Substitutions in a nanobody against a plasmid stabilization protein

The starting design was a nanobody modelled against a largely helical face of a plasmid stabilization protein. Nothing here was measured: structures and outcomes alike were computed.

Target sequence: MSDRDFRVSAIAGGRIDEIYAYTRSRWSEDEAETYVRALFDCFGRIAARDIIWRAIPAEFGIDGHYTRHRHHYIYWRSLSDGAVGIVTILHERMHQLDRFREDRG

Starting design: QVQLVETGGGLVQPGGSLRLSCTASGFLLGYREINWVRQAPGKGLEWLSGIEWDEGKTSYADSVKGRFTISRDNAKNTLYLQMNSLQPDDTAVYFCARSNYLEIVKEIADFGYWGQGTQVTVSS

Structure prediction before any mutation:
Amino acid sequence: MSDRDFRVSAIAGGRIDEIYAYTRSRWSEDEAETYVRALFDCFGRIAARDIIWRAIPAEFGIDGHYTRHRHHYIYWRSLSDGAVGIVTILHERMHQLDRFREDRG
Amino acid sequence: QVQLVETGGGLVQPGGSLRLSCTASGFLLGYREINWVRQAPGKGLEWLSGIEWDEGKTSYADSVKGRFTISRDNAKNTLYLQMNSLQPDDTAVYFCARSNYLEIVKEIADFGYWGQGTQVTVSS
């Protein structure tokens, strides 16, 4: 709590804007606020390692982890100072690991 | 869709006070780093103050420290700049701007979203 436990990349920040806009348009501003607040709570749980996560398979050549939160996959990695870096956020239909396998098959 | 709109500028005499507002839409202001920046006539941009998303940290440029106070009201999605002891050198267009990152970054090139600005004129 004395230091910031996680950092959000510019790419992930842009994805949060997209999620807010989509949720607000589809449902409401209140639901968009609730979903974004829940995303930030999830970032905190990731930083605390208090959530289920999976390593990105080595065959993809990408260092990092991912965690599912509702309809999105949060891609993250450990930083050298012990904090967590939120790399990007993708909708579950856009989860690239499965699409990589399909494209390679 | 990210939008920032500044209001509250105007003409004020030296020694006076003004309160600027910046209303955000398209994102939750309380979950992003927001800054005040000004541009005096014929001059470059000057970073003035910033507030981190977790409400833990504010930061000020030496030129305004002690006279200006940044704050926000998350329920109204609005950022404020209280400006006291205004002097002619404070005459400028004042902008609110959102960093591309969630930490305070004094590098103006890293601000990706800007309001249109509000004019503050300090003149006797």
């Amino acid at each position: 709590m004395s230091d910031r436990d996680f950092r959000v990349s510019a790419i992930a920040g842009g994805r949060i804007d997209e999620i807010y806009a989509y949720t607000r348009s589809r449902w409401s501003e209140d639901e968009a606020e609730t979903y974004v607040r829940a995303l930030f709570d999830c970032f905190g749980r990731i930083a605390a390692r208090d959530i289920i996560w999976r390593a990105i398979p080595a065959e993809f050549g990408i260092d990092g982890h991912y965690t599912r939160h509702r309809h999105h996959y949060i891609y993250w990695r450990s930083l050298s100072d012990g904090a967590v870096g939120i790399v990007t956020i993708l909708h579950e239909r856009m989860h690239q690991l499965d699409r990589f396998r399909e494209d390679r098959g | 869709q990210v939008q920032l709109v500044e209001t509250g500028g105007g003409l004020v005499q030296p020694g006076g006070s003004l309160r600027l507002s910046c209303t955000a839409s398209g994102f939750l202001l309380g979950y992003r780093e927001i800054n005040w920046v000004r541009q005096a006539p014929g001059k470059g941009l000057e970073w003035l103050s910033g507030i981190e998303w977790d409400e833990g940290k504010t930061s000020y440029a030496d030129s305004v420290k002690g006279r200006f106070t940044i704050s926000r009201d998350n329920a109204k999605n609005t950022l404020y700049l209280q400006m006291n002891s205004l002097q002619p050198d404070d005459t400028a267009v004042y902008f609110c701007a959102r960093s591309n990152y969630l930490e305070i970054v004094k590098e103006i090139a890293d601000f990706g979203y800007w309001g249109q600005g509000t004019q503050v004129t300090v003149s006797s």

Numbering is sequential along each chain, without an antibody scheme. In the binder's CDR1, Leu28 and Tyr31 lay against helical surface, while Arg32 joined Arg98 of CDR3 in forming salt bridges to target Asp17. Binder Tyr31, Trp53 (CDR2) and Leu102 (CDR3) gathered around target Phe40. Each round began from the reference, the best design up to that point.

Round 1 combined Y31N, R32E, W53S and L102D, replacing the side chains around target Phe40 and an arginine paired with target Asp17. Predicted affinity decreased sharply, and no reliable pose emerged. Polar residues probably covered the phenyl ring poorly, and glutamate would repel the aspartate.

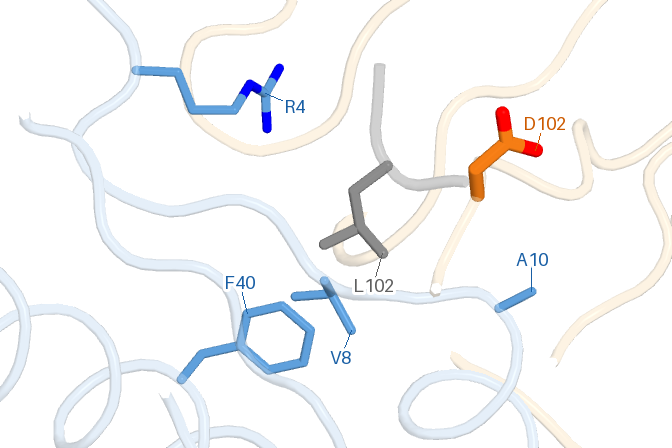
L102D is overlaid on the earlier pose, with the old side chain gray, the new one orange, and target Arg4, Val8, Ala10 and Phe40 blue. In every panel, a dashed line is a polar contact in that particular model; the description keeps to bonds found in a majority of the models.

Round 2 paired W53P with E103D in CDR3. Trp53 had rested on target Arg4, Phe6 and Phe40, while Glu103 grazed target Arg4 and Arg7. The variant underperformed in silico. Its placement was uncertain, but proline plausibly could not replace the broad indole surface.

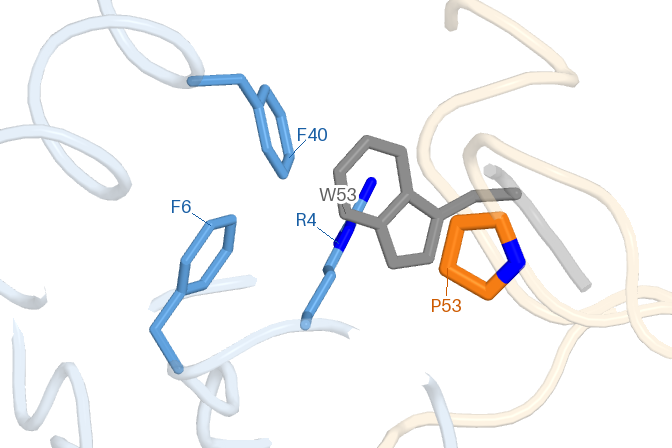
W53P is shown with target Arg4, Phe6 and Phe40.

Round 3 introduced F27W, R32I, R98L and L102Y. Phe27 had brushed target Asp17 and Tyr20, both arginines had paired with that aspartate, and Leu102 had touched target Val8 and Phe40. Much weaker binding was predicted. No convincing pose formed, perhaps because the aspartate had lost its positive partners.

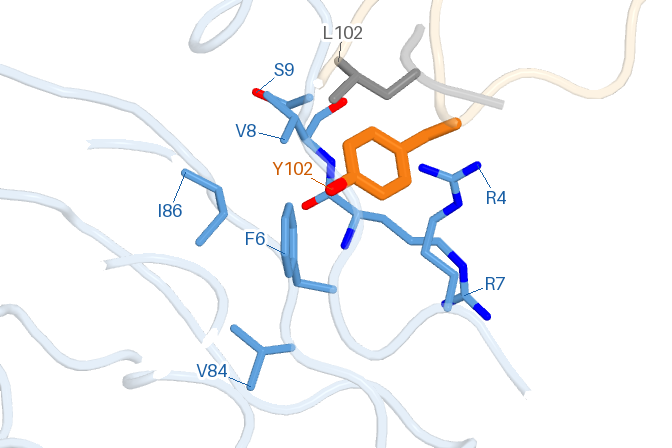
L102Y is overlaid on the earlier pose near target Phe6, Arg7 and Val8.

In round 4, Y31F altered the ring lying on target Arg37 and Phe40, and Y113E replaced a CDR3 residue skimming target Asp17. The pair was expected to reduce affinity greatly. The geometry was unresolved; either the missing hydroxyl or a new acid near the aspartate could have mattered.

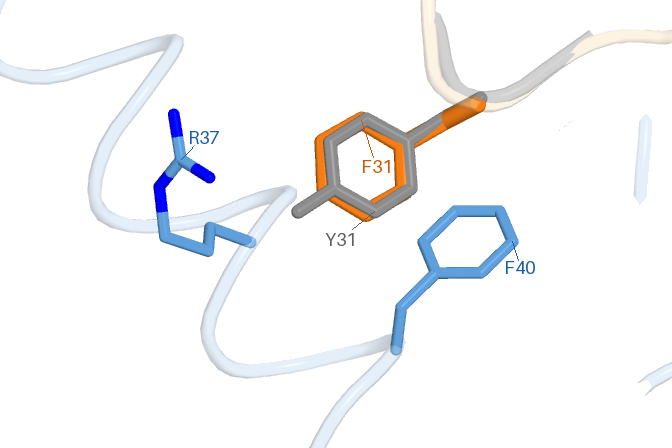
Y31F appears beside target Arg37 and Phe40.

Round 5 made Y31F, D54E, Y101F and L102K. Tyr31 and Leu102 had flanked target Phe40; Asp54 and Tyr101 had lightly touched target Arg4 and Ala10, respectively. Predicted affinity decreased. Without a dependable pose, lysine's charge in a nonpolar patch was only a possible cause.

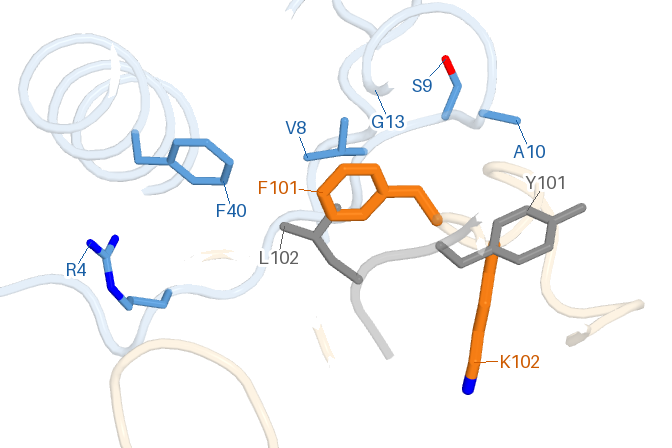
Y101F and L102K are shown with target Val8, Ala10 and Phe40.

Round 6 tried F27I and E103D. Phe27 had only glancing contact with target Asp17 and Tyr20, as Glu103 had with target Arg4 and Arg7. The design underperformed badly in silico and could not be placed reliably. Such light contacts did not explain the loss.

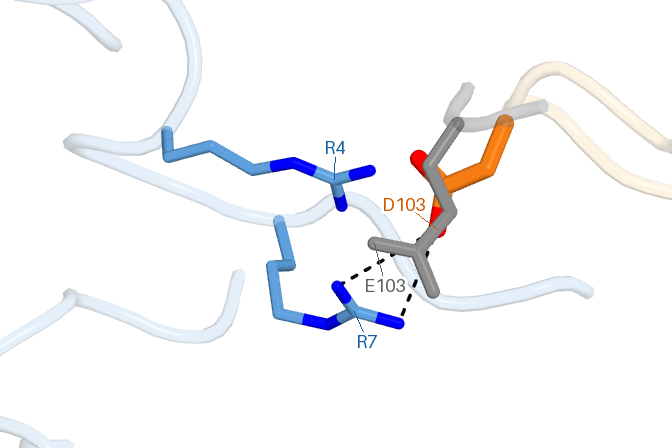
E103D is drawn with target Arg4 and Arg7.

Round 7 joined R32S to L102F. Besides its salt bridge, Arg32 had hydrogen-bonded to the backbone of target Gly13; Leu102 had sat on target Val8 and Phe40. The variant was predicted to bind far more weakly. Its contacts were uncertain, though serine was probably too short to reach the arginine's partners.

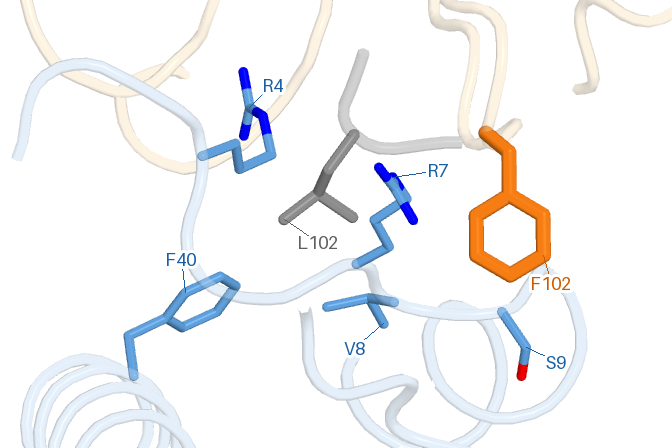
L102F is overlaid on the earlier pose beside target Val8 and Phe40.

Round 8 comprised G26E, L28H, R32S and L102S. Gly26 had skirted target Asp17, Tyr20 and Arg24, and Leu28 had lain against target Tyr20, Glu33 and Val36; Arg32 and Leu102 sat as before. Predicted affinity fell steeply. No clear pose remained, possibly reflecting the loss of both nonpolar packing and a salt bridge.

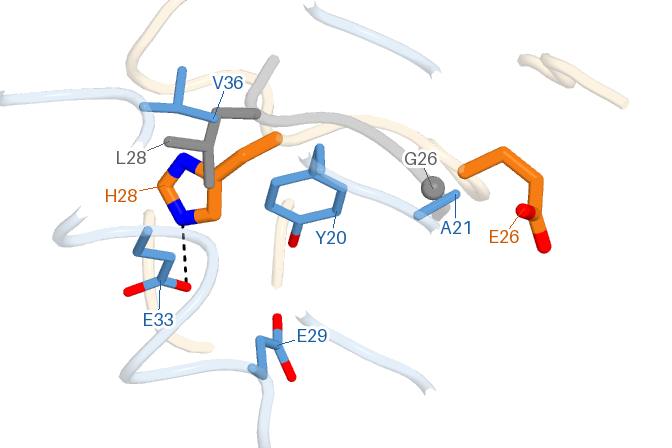
L28H and G26E appear with target Tyr20, Glu33 and Val36.

In round 9, R32Y and L102V changed the arginine at target Gly13 and Asp17 and the leucine at target Val8 and Phe40. They were expected to reduce affinity severely. The pose was doubtful, but tyrosine's lack of charge and valine's shorter reach offered plausible reasons.

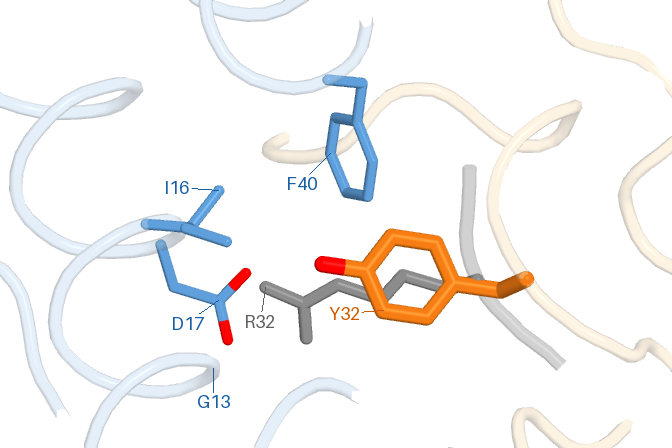
R32Y is shown with target Gly13, Ile16 and Asp17.

Round 10 made L29I and E33A in CDR1, E55S in CDR2 and V105E in CDR3. None of these binder positions had consistently touched the target. The variant outperformed the starting design in silico and became the reference, carrying all four forward. Ser55 now grazed target Arg4, while the others still made no lasting contact. Altered loop shape or charge may have helped, but direct contacts did not explain the gain.

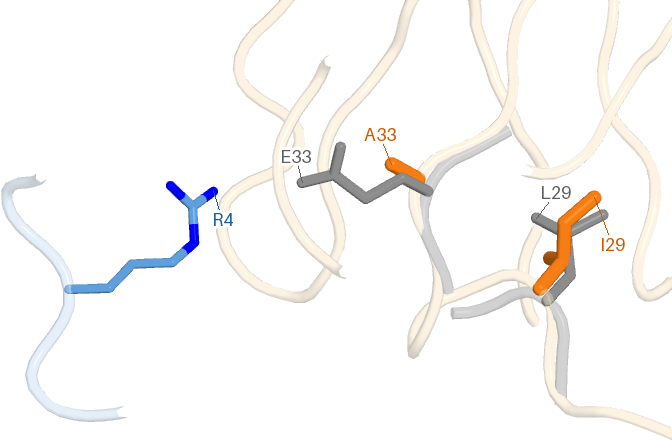
E33A and L29I are drawn with target Arg4.

Round 11 combined R32F, at the contact with target Gly13 and Asp17, with E107S, at a CDR3 position lacking a regular partner. Predicted affinity dropped markedly. Phe32 made no persistent contact, although Leu102 reached target Phe6 and Glu103 formed a salt bridge with target Arg7. These additions apparently could not replace the arginine's polar bonds.

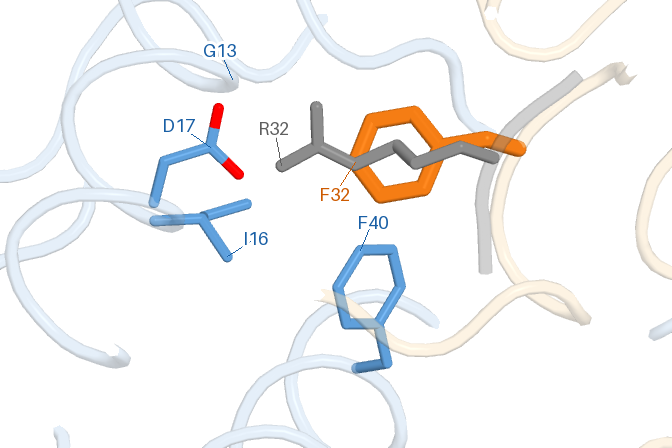
R32F appears with target Gly13, Ile16 and Asp17.

Round 12 introduced G26D, L28F, R32K and E52I. Gly26 had bordered target Asp17, Arg32 had paired with it, Leu28 had touched target Tyr20, Glu33, Val36 and Arg37, and Glu52 had paired with target Arg4. The design was predicted to bind much more weakly, with no trustworthy pose. Lysine kept the charge but may not have reproduced arginine's hydrogen bonding; the accompanying substitutions left this open.

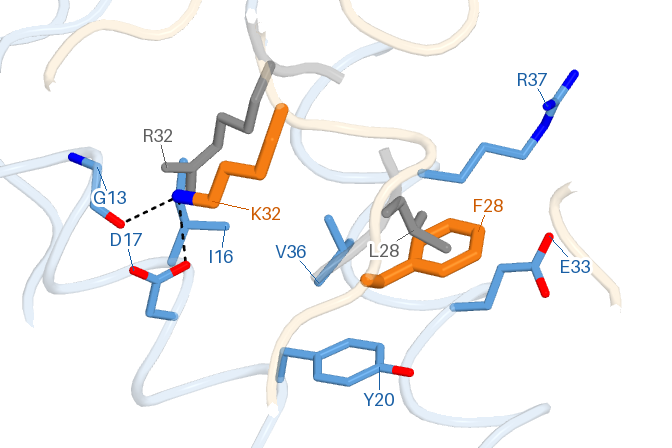
L28F and R32K are shown with target Asp17, Tyr20 and Val36.

Round 13 made Y31F, R32S, E52A and R98V. In this reference Tyr31 hydrogen-bonded to target Arg37, the arginines paired with target Asp17, and Glu52 with target Arg4. The variant underperformed heavily in silico. It found no settled position, consistent with removing the groups behind those polar bonds.

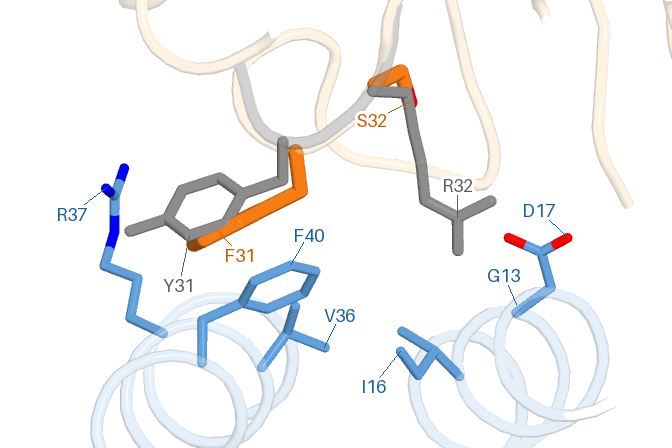
Y31F and R32S are overlaid on the earlier pose near target Asp17, Arg37 and Phe40.

Round 14 paired E107S with G112L, both at CDR3 positions without sustained target contact. Predicted affinity increased, and both entered the reference. Neither new side chain engaged the target steadily, but binder Asn100 now hydrogen-bonded to the backbone of target Ala10 and lay against target Ala10 and Gly13. The pair may have favored a loop shape that brought the asparagine closer.

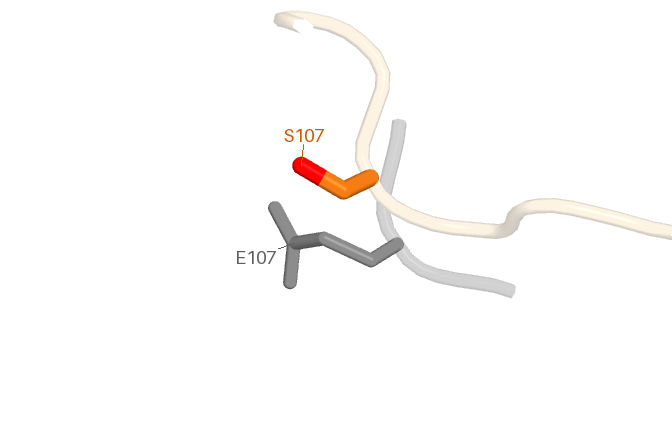
E107S is shown with no target residue near enough to draw.

Round 15 tried R32Y, W53G, N100D and L102V. Arg32 and Asn100 had bonded to the target's backbone, while Trp53 and Leu102 had covered target Phe6 and Phe40. The set was expected to reduce affinity greatly. No credible pose resulted, probably because polar anchoring and nonpolar cover were disturbed together.

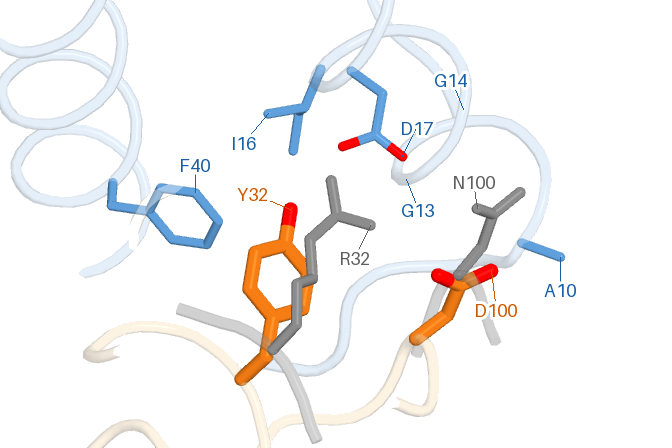
N100D and R32Y appear with target Ala10, Gly13 and Asp17.

Round 16 combined R32Y, S55E, N100Q and F111L. Arg32 had held target Gly13 and Asp17, and Asn100 target Ala10 and Gly13; Ser55 and Phe111 had no stable partners. Far weaker binding was predicted. Placement was uncertain, but the lost positive charge and a longer amide may both have fitted poorly.

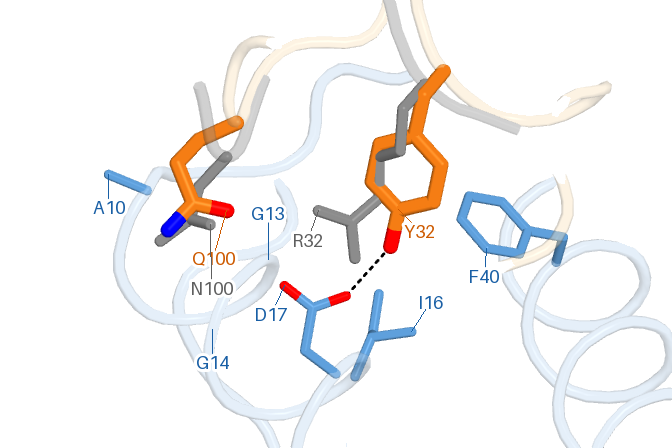
N100Q and R32Y are drawn with target Ala10, Gly13 and Asp17.

Round 17 made I34M, W53G, S55E and Y101D. Trp53 had rested on target Phe6 and Phe40, and Tyr101 on target Ala10; Ile34 and Ser55 lacked lasting contacts. Predicted affinity decreased sharply. Among the new residues only Asp101 even grazed the target, at Val8. Binder Glu103 gained a salt bridge to target Arg7, but Asn100 lost its hydrogen bond and Leu102 left target Phe40. Removing the aromatic rings may have loosened the surrounding interface.

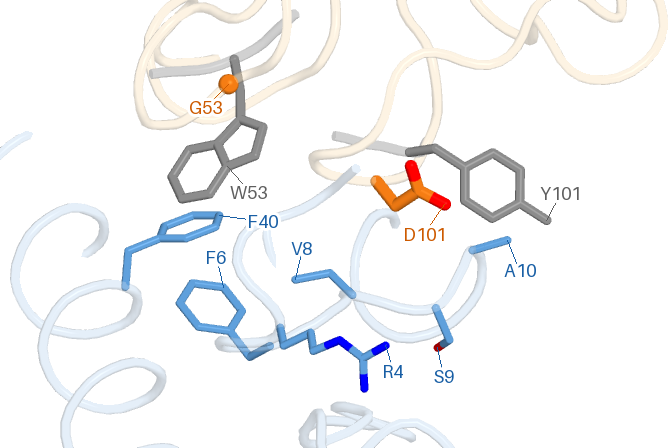
Y101D and W53G are shown with target Phe6, Val8, Ala10 and Phe40.

The best design came from round 14 and carried L29I, E33A, E55S, V105E, E107S and G112L. It was predicted to bind much more tightly than the start, with moderate confidence in the modelled interface.

Final design: QVQLVETGGGLVQPGGSLRLSCTASGFLIGYRAINWVRQAPGKGLEWLSGIEWDSGKTSYADSVKGRFTISRDNAKNTLYLQMNSLQPDDTAVYFCARSNYLEIEKSIADFLYWGQGTQVTVSS

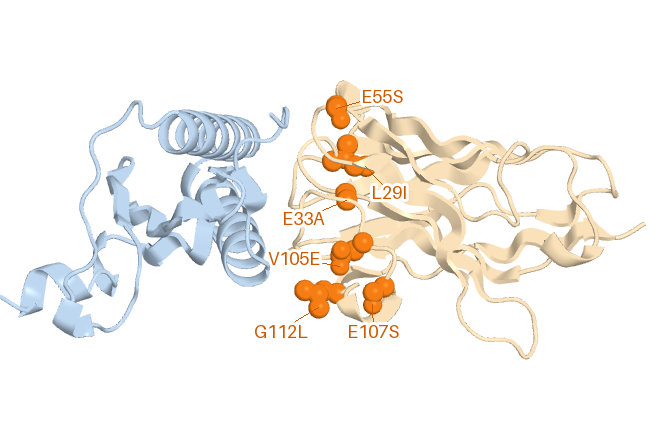
The final complex is shown with the target pale blue, the binder pale orange and side chains that differ from the start as orange spheres.

The predictions favored arginines at binder positions 32 and 98 facing target Asp17, with framework Val2 alongside. They also favored hydrogen bonds from Arg32 and Asn100 to target Gly13 and Ala10, small residues that leave the backbone accessible. Aromatic Tyr31 and Trp53 and aliphatic Leu102 covered the target's nonpolar patch of Phe6, Val8 and Phe40, while Leu28 lay against target Glu33 and Arg37, and Tyr101 against target Ala10.

Every variant that replaced binder Tyr31, Arg32, Trp53 or Leu102 underperformed in silico, although no substitution was tested alone. The predictions thus argued against removing positive charge near the target's aspartate, or putting small or charged residues over its phenylalanines. They favored keeping that core and varying loop positions outside direct contact.